The target is a DUF2536 domain-containing protein from Bacillales.

Target sequence: MKEFTVCYTFDHEIITEKMIKELDVNKEDVEQEVVEMMERNKYFIVKNDQGNYIINSYLVRFVRIINERILVK

Starting antibody Fv, numbered sequentially along its heavy (H:) and light (L:) chains: VH: EVQLQQSGPGLVKPSQTLSLTCAISGDSISNSRLRWNWIRQSPSRGLEWLGRTLIKGGVKNDYAVSVKSRITINPDTSKNQFSLQLNSVTPEDTAVYYCARVPSGVFPGDPGFGFDVWGQGTMVTVSS VL: QAVVTQPASVSGSPGQSITISCTGTSSDLGGYLIFSWYQQHPGKAPKLIIYEDSKRPSGISYRFSGSKSGNTASLTISGLQAEDEANYYCSSFLEGYSFGGGTKVTVL

Here is the predicted structure of the unmutated complex.
């Protein structure tokens, strides 16, 4: 398993979430998933250690995959 | 609508090879976002994952340690199906065999790590 | 070789909530276990009801909810109905899939 850290950047705030995927999933696959999710959903939920955030897709300035680590081979 | 249709004999003699086929409709076995699995269920062992195949830059197979020495799973892109072969069977291999799909969870709404579509099941009895 | 443990049976009355626990045995990597839950009626294939610990596939009733704490997953069925009487299996993914022994849910 791999863990990706997805960073959503707004004008004054950064919100991150972790996504767990199998080893054959790469960064570009995750980027494509996020683009498609945001194109299809005006609102989506990010859950992290700070709480639950209801995110307006139109307010996200950009998205980065800021970390990728192998958890279990 | 995705459907998995199983076929193969329900009776196999000890020491022979169990051979089953799972035909896919509504999806492609070549879809790199999908993983194609065999699972069996018996009263003594419960549900048991046997292995999987996926096509992503080539055929990639993973097998459970318990059967790794006896199992082969082959995709067939021309027929849009995948097979299970289990060699040297014993009565302990008697079970209902299922094929099942696991999405990679890359696209929104795809149930990652979950067997979201199952075949109908095939009862295989290993007996003289 | 992860072993996943769940109770043999749970019962409840119509309209009540019940919870089924599912514990993985790999304490070192227990926080990385990814759980899914399956409902199986007699003579039928299992049906996915919860994936990635707490997510519901399309078409699954909101009465089903899942959670995880450490290496223990929980399935809660609220508003128990006669049709919920079935076997329920948890599964964990770590290096491969492991299934629990199943829990028979009885609606009284």
């Amino acid at each position: 398993m791999k863990e990706f850290t997805v960073c959503y950047t707004f004008d004054h705030e950064i919100i991150t979430e972790k996504m767990i995927k199998e080893l054959d999933v790469n960064k570009e696959d995750v980027e494509q998933e996020v683009v498609e999710m945001m194109e299809r959903n005006k609102y989506f939920i990010v859950k992290n250690d700070q709480g639950n955030y209801i995110i307006n897709s139109y307010l996200v300035r950009f998205v980065r995959i800021i970390n990728e680590r192998i958890l279990v081979k | 609508e995705v459907q998995l249709q199983q076929s193969g004999p329900g009776l196999v003699k000890p020491s022979q090879t169990l051979s089953l086929t799972c035909a896919i409709s509504g999806d492609s076995i070549s879809n790199s976002r999908l993983r194609w699995n065999w699972i069996r269920q018996s009263p003594s062992r419960g549900l048991e994952w046997l292995g999987r195949t996926l096509i992503k830059g080539g055929v990639k197979n993973d097998y459970a340690v318990s059967v790794k020495s006896r199992i082969t799973i082959n995709p067939d892109t021309s027929k849009n199906q995948f097979s299970l072969q289990l060699n040297s069977v014993t009565p302990e291999d008697t079970a209902v065999y299922y094929c099942a799909r696991v999405p990679s969870g890359v696209f929104p709404g795809d149930p990652g790590f979950g067997f979201d579509v199952w075949g109908q099941g095939t009862m295989v009895t290993v007996s003289s | 070789q992860a072993v996943v443990t769940q109770p043999a049976s749970v019962s409840g009355s119509p309209g009540q909530s019940i919870t089924i626990s599912c514990t993985g045995t790999s304490s070192d990597l227990g926080g990385y276990l990814i759980f899914s839950w399956y409902q199986q009626h007699p003579g039928k294939a299992p049906k996915l009801i919860i994936y990635e610990d707490s997510k519901r596939p399309s078409g699954i009733s909101y009465r089903f909810s899942g959670s995880k704490s450490g290496n223990t997953a929980s399935l809660t069925i609220s508003g128990l109905q006669a049709e919920d009487e079935a076997n329920y299996y948890c599964s964990s993914f770590l290096e491969g899939y492991s299934f629990g022994g199943g829990t028979k849910v009885t609606v009284l």

None of these binders has been made or tested in a lab, so every structure and every effect on binding is a computed prediction.

The first design changes H:leucine 54 to glycine and L:tyrosine 32 to arginine. H:Leu54, in CDR-H2, rests against the target's Asp24, while L:Tyr32, in CDR-L1, lies on the target's Leu71. The pair ranks lower than the starting design, which stays in place. No reliable pose emerges, so there are no new contacts to read. Glycine gives up a side chain and arginine puts a charge beside a hydrophobic leucine, and either could be responsible.

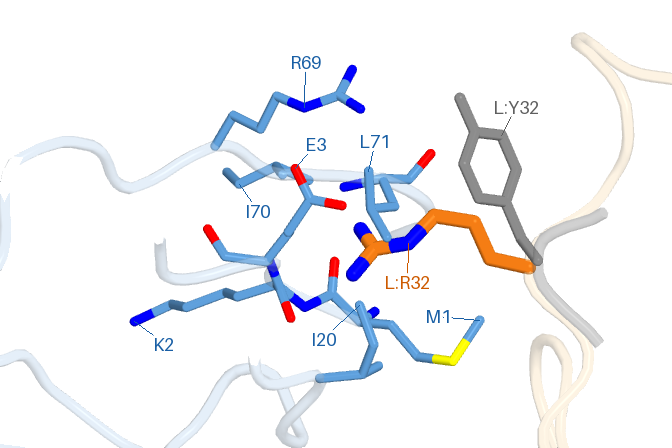
L:tyrosine 32 to arginine, overlaid on the earlier pose, with the old side chain in gray, the new one in orange and target residues including Met1, Ile20 and Leu71 in blue. The close-ups each come from a single predicted structure, whose polar contacts are dashed; the text counts only contacts that most of the models share.

Next come H:arginine 35 to threonine and L:tyrosine 32 to tryptophan. H:Arg35, in CDR-H1, forms salt bridges with the target's Glu22 and Asp24, and the tyrosine is the one touching target Leu71. Predicted affinity is lower than at the start, and the binder's placement is uncertain. A short, neutral threonine cannot replace those salt bridges, which is a plausible cause, although the bulkier tryptophan may contribute.

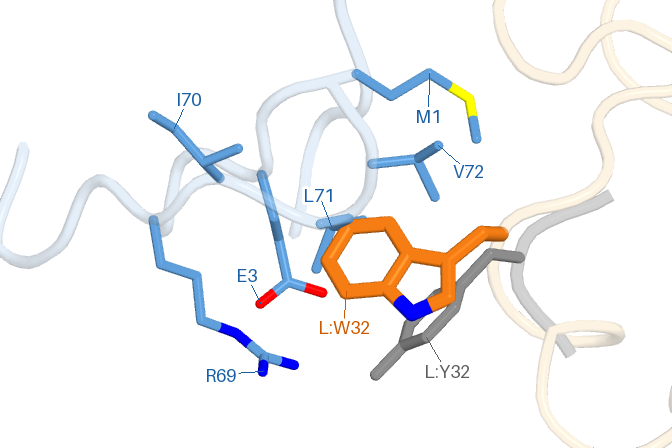
L:tyrosine 32 to tryptophan, overlaid on the earlier pose near target Met1, Leu71 and Val72.

Another design pairs H:glycine 105 to asparagine with L:tyrosine 97 to glycine. The backbone of H:Gly105, in CDR-H3, makes a hydrogen bond to the target's Lys21, while L:Tyr97, in CDR-L3, only grazes the target's Glu22. Computed binding goes down, and both changes are dropped. With no dependable structure, the reason is a guess: asparagine may crowd a close backbone approach, or losing the tyrosine ring may leave nearby loops less supported.

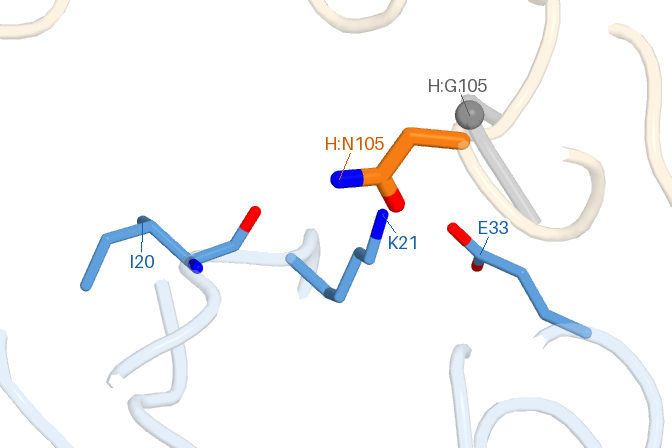
H:glycine 105 to asparagine, superimposed on the earlier pose beside target Ile20, Lys21 and Glu33.

The next changes are H:phenylalanine 107 to tryptophan and L:tyrosine 32 to asparagine. H:Phe107, in CDR-H3, leans on Glu36 in a target helix, and L:Tyr32 meets target Leu71. This design ranks about level with the start, which remains the best design so far. H:Trp107 touches the target's Glu36 and Arg40, and L:Asn32 makes a hydrogen bond to the backbone of target Val72. Meanwhile, L:Leu94 and L:Glu95 lose contact with that valine, so the gains and losses may simply cancel.

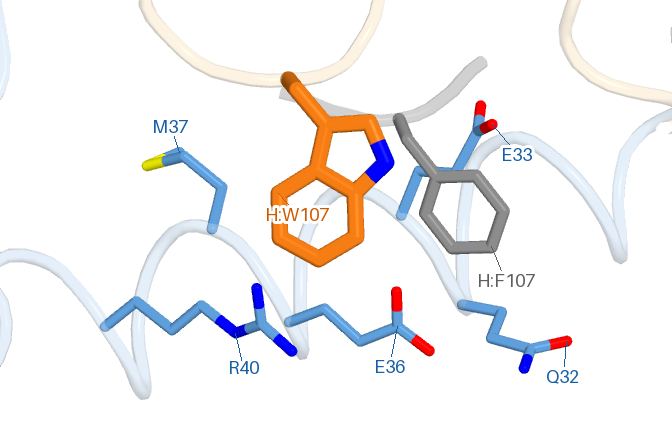
H:phenylalanine 107 to tryptophan, with target Glu33, Glu36, Met37 and Arg40.

H:glycine 105 to aspartate is then combined with L:isoleucine 34 to histidine. The glycine supplies the backbone hydrogen bond to target Lys21, and L:Ile34, in CDR-L1, sits against target Met1 and Ile20. The result is a predicted loss, with no well-defined complex. Histidine is probably a poorer partner for those hydrophobic side chains. Aspartate, like asparagine, may also be too much for the glycine's spot, though neither is tried alone.

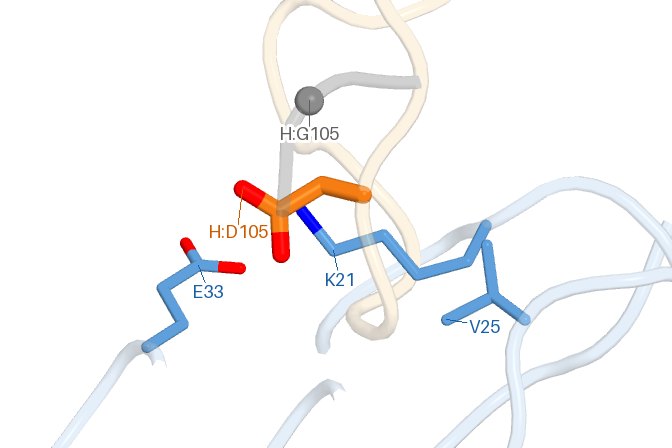
H:glycine 105 to aspartate, overlaid on the earlier pose near target Lys21, Val25 and Glu33.

Still working from the start, the following design changes H:leucine 54 to tyrosine and H:serine 104 to glycine. The leucine contacts target Asp24, and the serine, in CDR-H3, just brushes target Lys21. It ranks lower and is set aside. The pose is too uncertain to show why, but a tyrosine ring may fit poorly where leucine sat, or an extra glycine may make CDR-H3 too flexible.

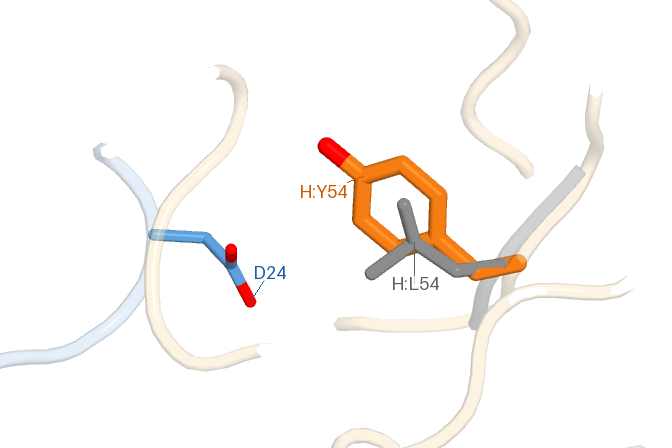
H:leucine 54 to tyrosine, placed on the earlier pose next to target Asp24.

A single change follows, L:tyrosine 32 to phenylalanine, which keeps the ring that lies on target Leu71 and removes only its hydroxyl. Predicted affinity is lower, and no trustworthy pose is found. This suggests that the hydroxyl matters, yet the starting contacts show no hydrogen bond from it to the target and do not explain the loss.

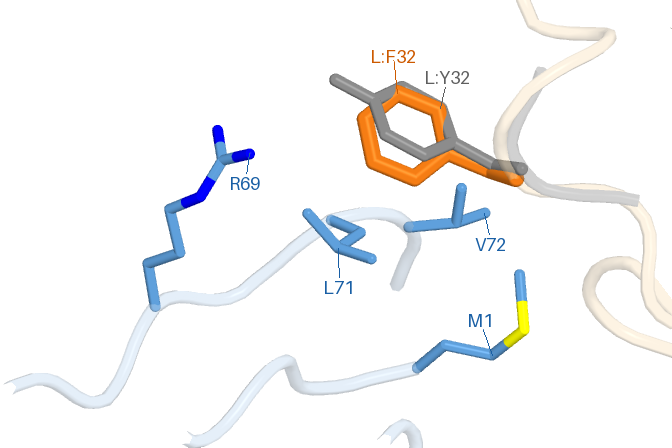
L:tyrosine 32 to phenylalanine, overlaid on the earlier pose with target Met1, Arg69, Leu71 and Val72.

The next design takes H:lysine 56 to phenylalanine and H:phenylalanine 107 to leucine. H:Lys56, in CDR-H2, lies along target Asp24, hydrogen-bonds to its backbone and forms salt bridges with both it and target Asp29. H:Phe107 touches target Glu36. Computed binding goes down, leaving the start as the best design so far. The new arrangement is unresolved, but phenylalanine can make none of the lysine's polar interactions. That is a likely cost, though it cannot be separated from the effect of the leucine.

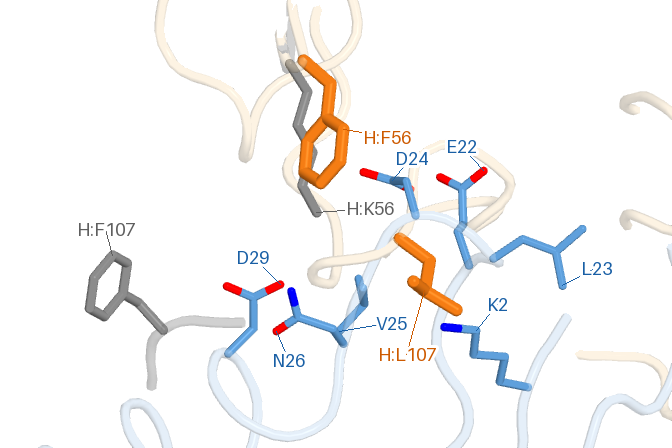
H:phenylalanine 107 to leucine and H:lysine 56 to phenylalanine, superimposed on the earlier pose with target Glu22, Asp24 and Asp29.

Within CDR-H3, H:phenylalanine 107 to arginine is now paired with H:proline 111 to alanine. The phenylalanine rests on target Glu36, while the proline has no consistent contact with the target. This design ranks higher and becomes the best design so far. H:Arg107 forms a salt bridge with target Glu36, despite coming close to the positive charge of target Arg40. H:Ala111 makes no steady contact either, and H:Val106 picks up a contact with target Lys21. A positive side chain plausibly suits the glutamate better than an aromatic ring does, but removing the proline could also help the loop settle, so the credit belongs to the pair.

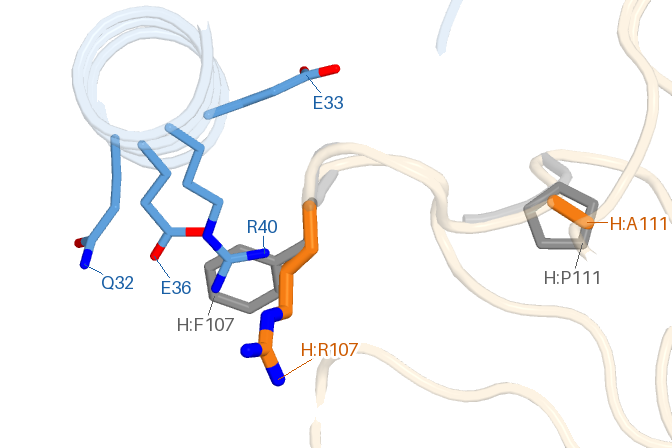
H:phenylalanine 107 to arginine and H:proline 111 to alanine, with target Glu33, Glu36 and Arg40.

On this new background come H:valine 106 to arginine and L:tyrosine 32 to phenylalanine. H:Val106, in CDR-H3, nestles among the target's Lys21, Val25 and Asp29, and L:Tyr32 still touches target Leu71. The predicted loss is large, and neither change is kept. There is no convincing pose to inspect. The phenylalanine was already unfavorable alone, and a long, charged arginine may add to the trouble by fitting badly where a compact valine sat.

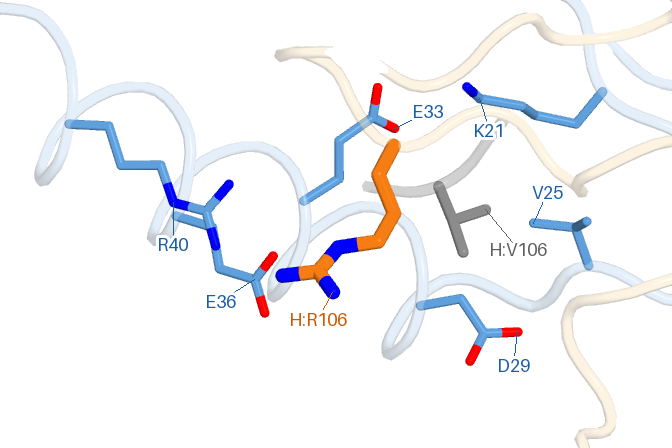
H:valine 106 to arginine, overlaid on the earlier pose among target Lys21, Val25, Asp29 and Glu33.

H:valine 106 to tryptophan is tried by itself, at the same spot against target Lys21, Val25 and Asp29. It ranks lower than the best design so far, and its contacts cannot be assigned with confidence. Tryptophan is largely hydrophobic but much bigger than valine, so the site may have little room to spare.

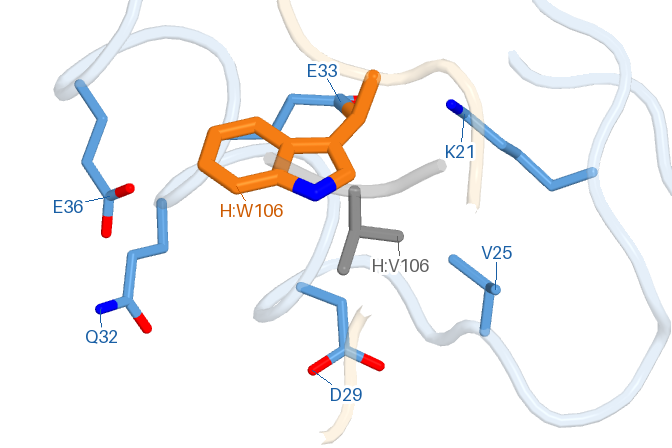
H:valine 106 to tryptophan, with target Lys21, Val25, Asp29 and Glu33.

Over in CDR-L3, L:glutamate 95 to lysine reverses the charge of a residue that lies against target Val72. Computed binding goes up, and the change is carried forward. L:Lys95 keeps that contact and also reaches target Lys73. Two lysines cannot form a salt bridge, so the benefit may come from extra packing along the longer side chain. A more positive binder may also suit the many acidic residues of this target.

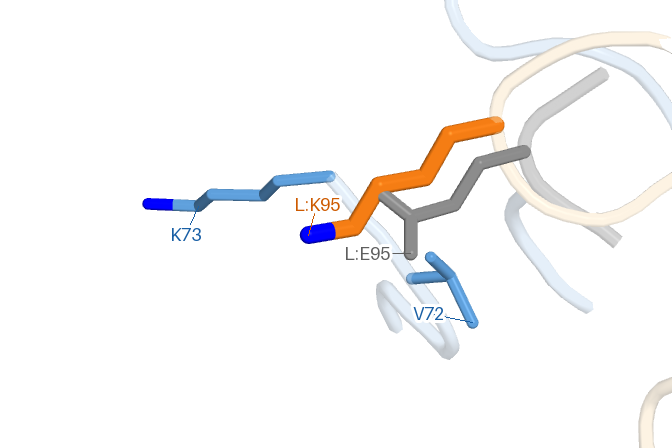
L:glutamate 95 to lysine, beside target Val72 and Lys73.

The next design adds H:glycine 114 to alanine and L:leucine 94 to serine. H:Gly114, in CDR-H3, makes no lasting contact with the target, while L:Leu94, in CDR-L3, touches target Val72. Predicted affinity is higher, making this the best design so far. H:Ala114 has no steady contact either, and L:Ser94 only skims target Met1 and Val72, so the contacts do not account for the gain. Alanine might stiffen its loop, or serine might ease crowding, but neither change is isolated.

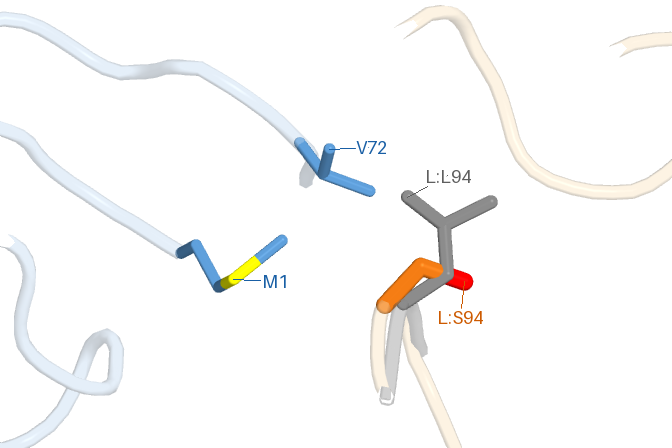
L:leucine 94 to serine, near target Met1 and Val72.

H:phenylalanine 113 to serine alters a CDR-H3 residue whose ring lies across the target's Met1, Ile20, Lys21 and Glu22. Computed binding goes down sharply, and the phenylalanine stays. The variant has no clear binding pose. A small polar serine cannot cover the same surface, which suggests that the ring is a central anchor of the interface.

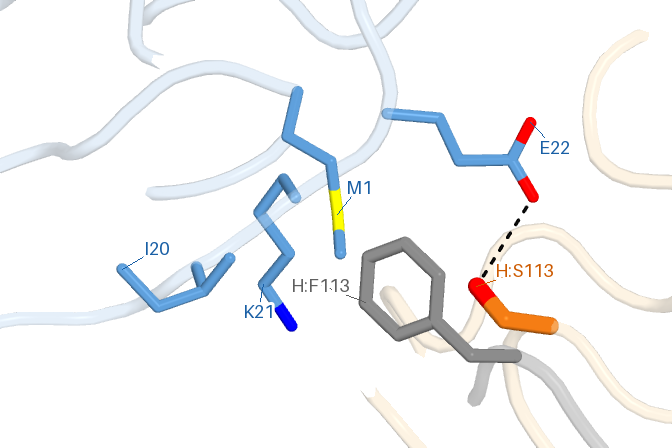
H:phenylalanine 113 to serine, with target Met1, Ile20, Lys21 and Glu22.

Another single change, H:valine 106 to threonine, swaps a methyl group for a hydroxyl. In the best design so far, this valine rests on target Val25. The variant ranks far lower and is discarded. The binder shifts, with H:Thr106 now touching target Met19, Lys21 and Glu33 and hydrogen-bonding to that glutamate. H:Arg33 gains a contact with target Glu33 and a salt bridge to target Glu36, while H:Arg107 meets target Met37 but loses its own salt bridge to Glu36. The hydrogen bond from H:Gly105 to target Lys21 disappears, as does the packing of H:Arg35 on target Glu22. Since threonine is about the size of valine, polarity is the likely problem, favoring a new arrangement at the expense of established contacts.

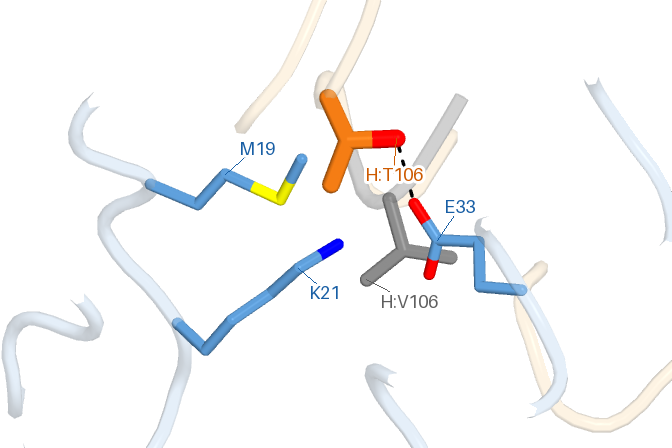
H:valine 106 to threonine, with the earlier binder laid onto the new pose near target Met19, Lys21 and Glu33.

The best design overall carries H:phenylalanine 107 to arginine, H:proline 111 to alanine, H:glycine 114 to alanine, L:leucine 94 to serine and L:glutamate 95 to lysine. It ranks far higher than the start, and its interface is predicted with moderate confidence.

Final sequence: VH: EVQLQQSGPGLVKPSQTLSLTCAISGDSISNSRLRWNWIRQSPSRGLEWLGRTLIKGGVKNDYAVSVKSRITINPDTSKNQFSLQLNSVTPEDTAVYYCARVPSGVRPGDAGFAFDVWGQGTMVTVSS VL: QAVVTQPASVSGSPGQSITISCTGTSSDLGGYLIFSWYQQHPGKAPKLIIYEDSKRPSGISYRFSGSKSGNTASLTISGLQAEDEANYYCSSFSKGYSFGGGTKVTVL

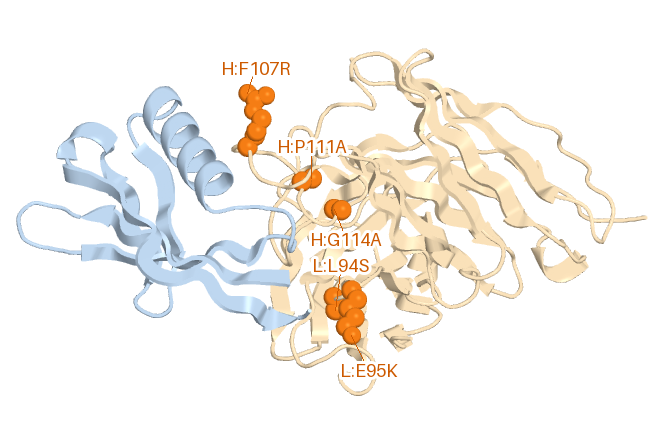
The whole final complex, with the target in pale blue, the binder in pale orange and the side chains that differ from the start as orange spheres.

Against this target, the predictions favor positive side chains facing its acidic residues. H:Arg35, H:Arg52 and H:Lys56 form salt bridges with the patch made by target Glu22, Asp24 and Asp29, and H:Arg107 pairs with Glu36 on the target helix. Alongside these they favor hydrophobic cover for target Met1 and its neighbors. The clearest case is the aromatic ring of H:Phe113, joined by L:Ile34, L:Phe93 and L:Tyr32, which also reaches target Leu71.

In CDR-H3, the predictions prefer a compact, nonpolar valine at H:106 against target Val25, and probably a glycine at H:105, whose backbone bonds to target Lys21. Lysine is favored over glutamate at L:95, by the target's C-terminal Val72 and Lys73. H:Arg107 with H:Ala111, and H:Ala114 with L:Ser94, are supported only as pairs.

The changes to avoid are replacing H:Phe113 with a small polar residue, making H:Val106 bulky or polar, and stripping the hydroxyl from L:Tyr32. Removing the charge of H:Arg35 or H:Lys56, or replacing H:Leu54 or L:Ile34, also accompanies predicted losses, although each of those is seen only together with another change.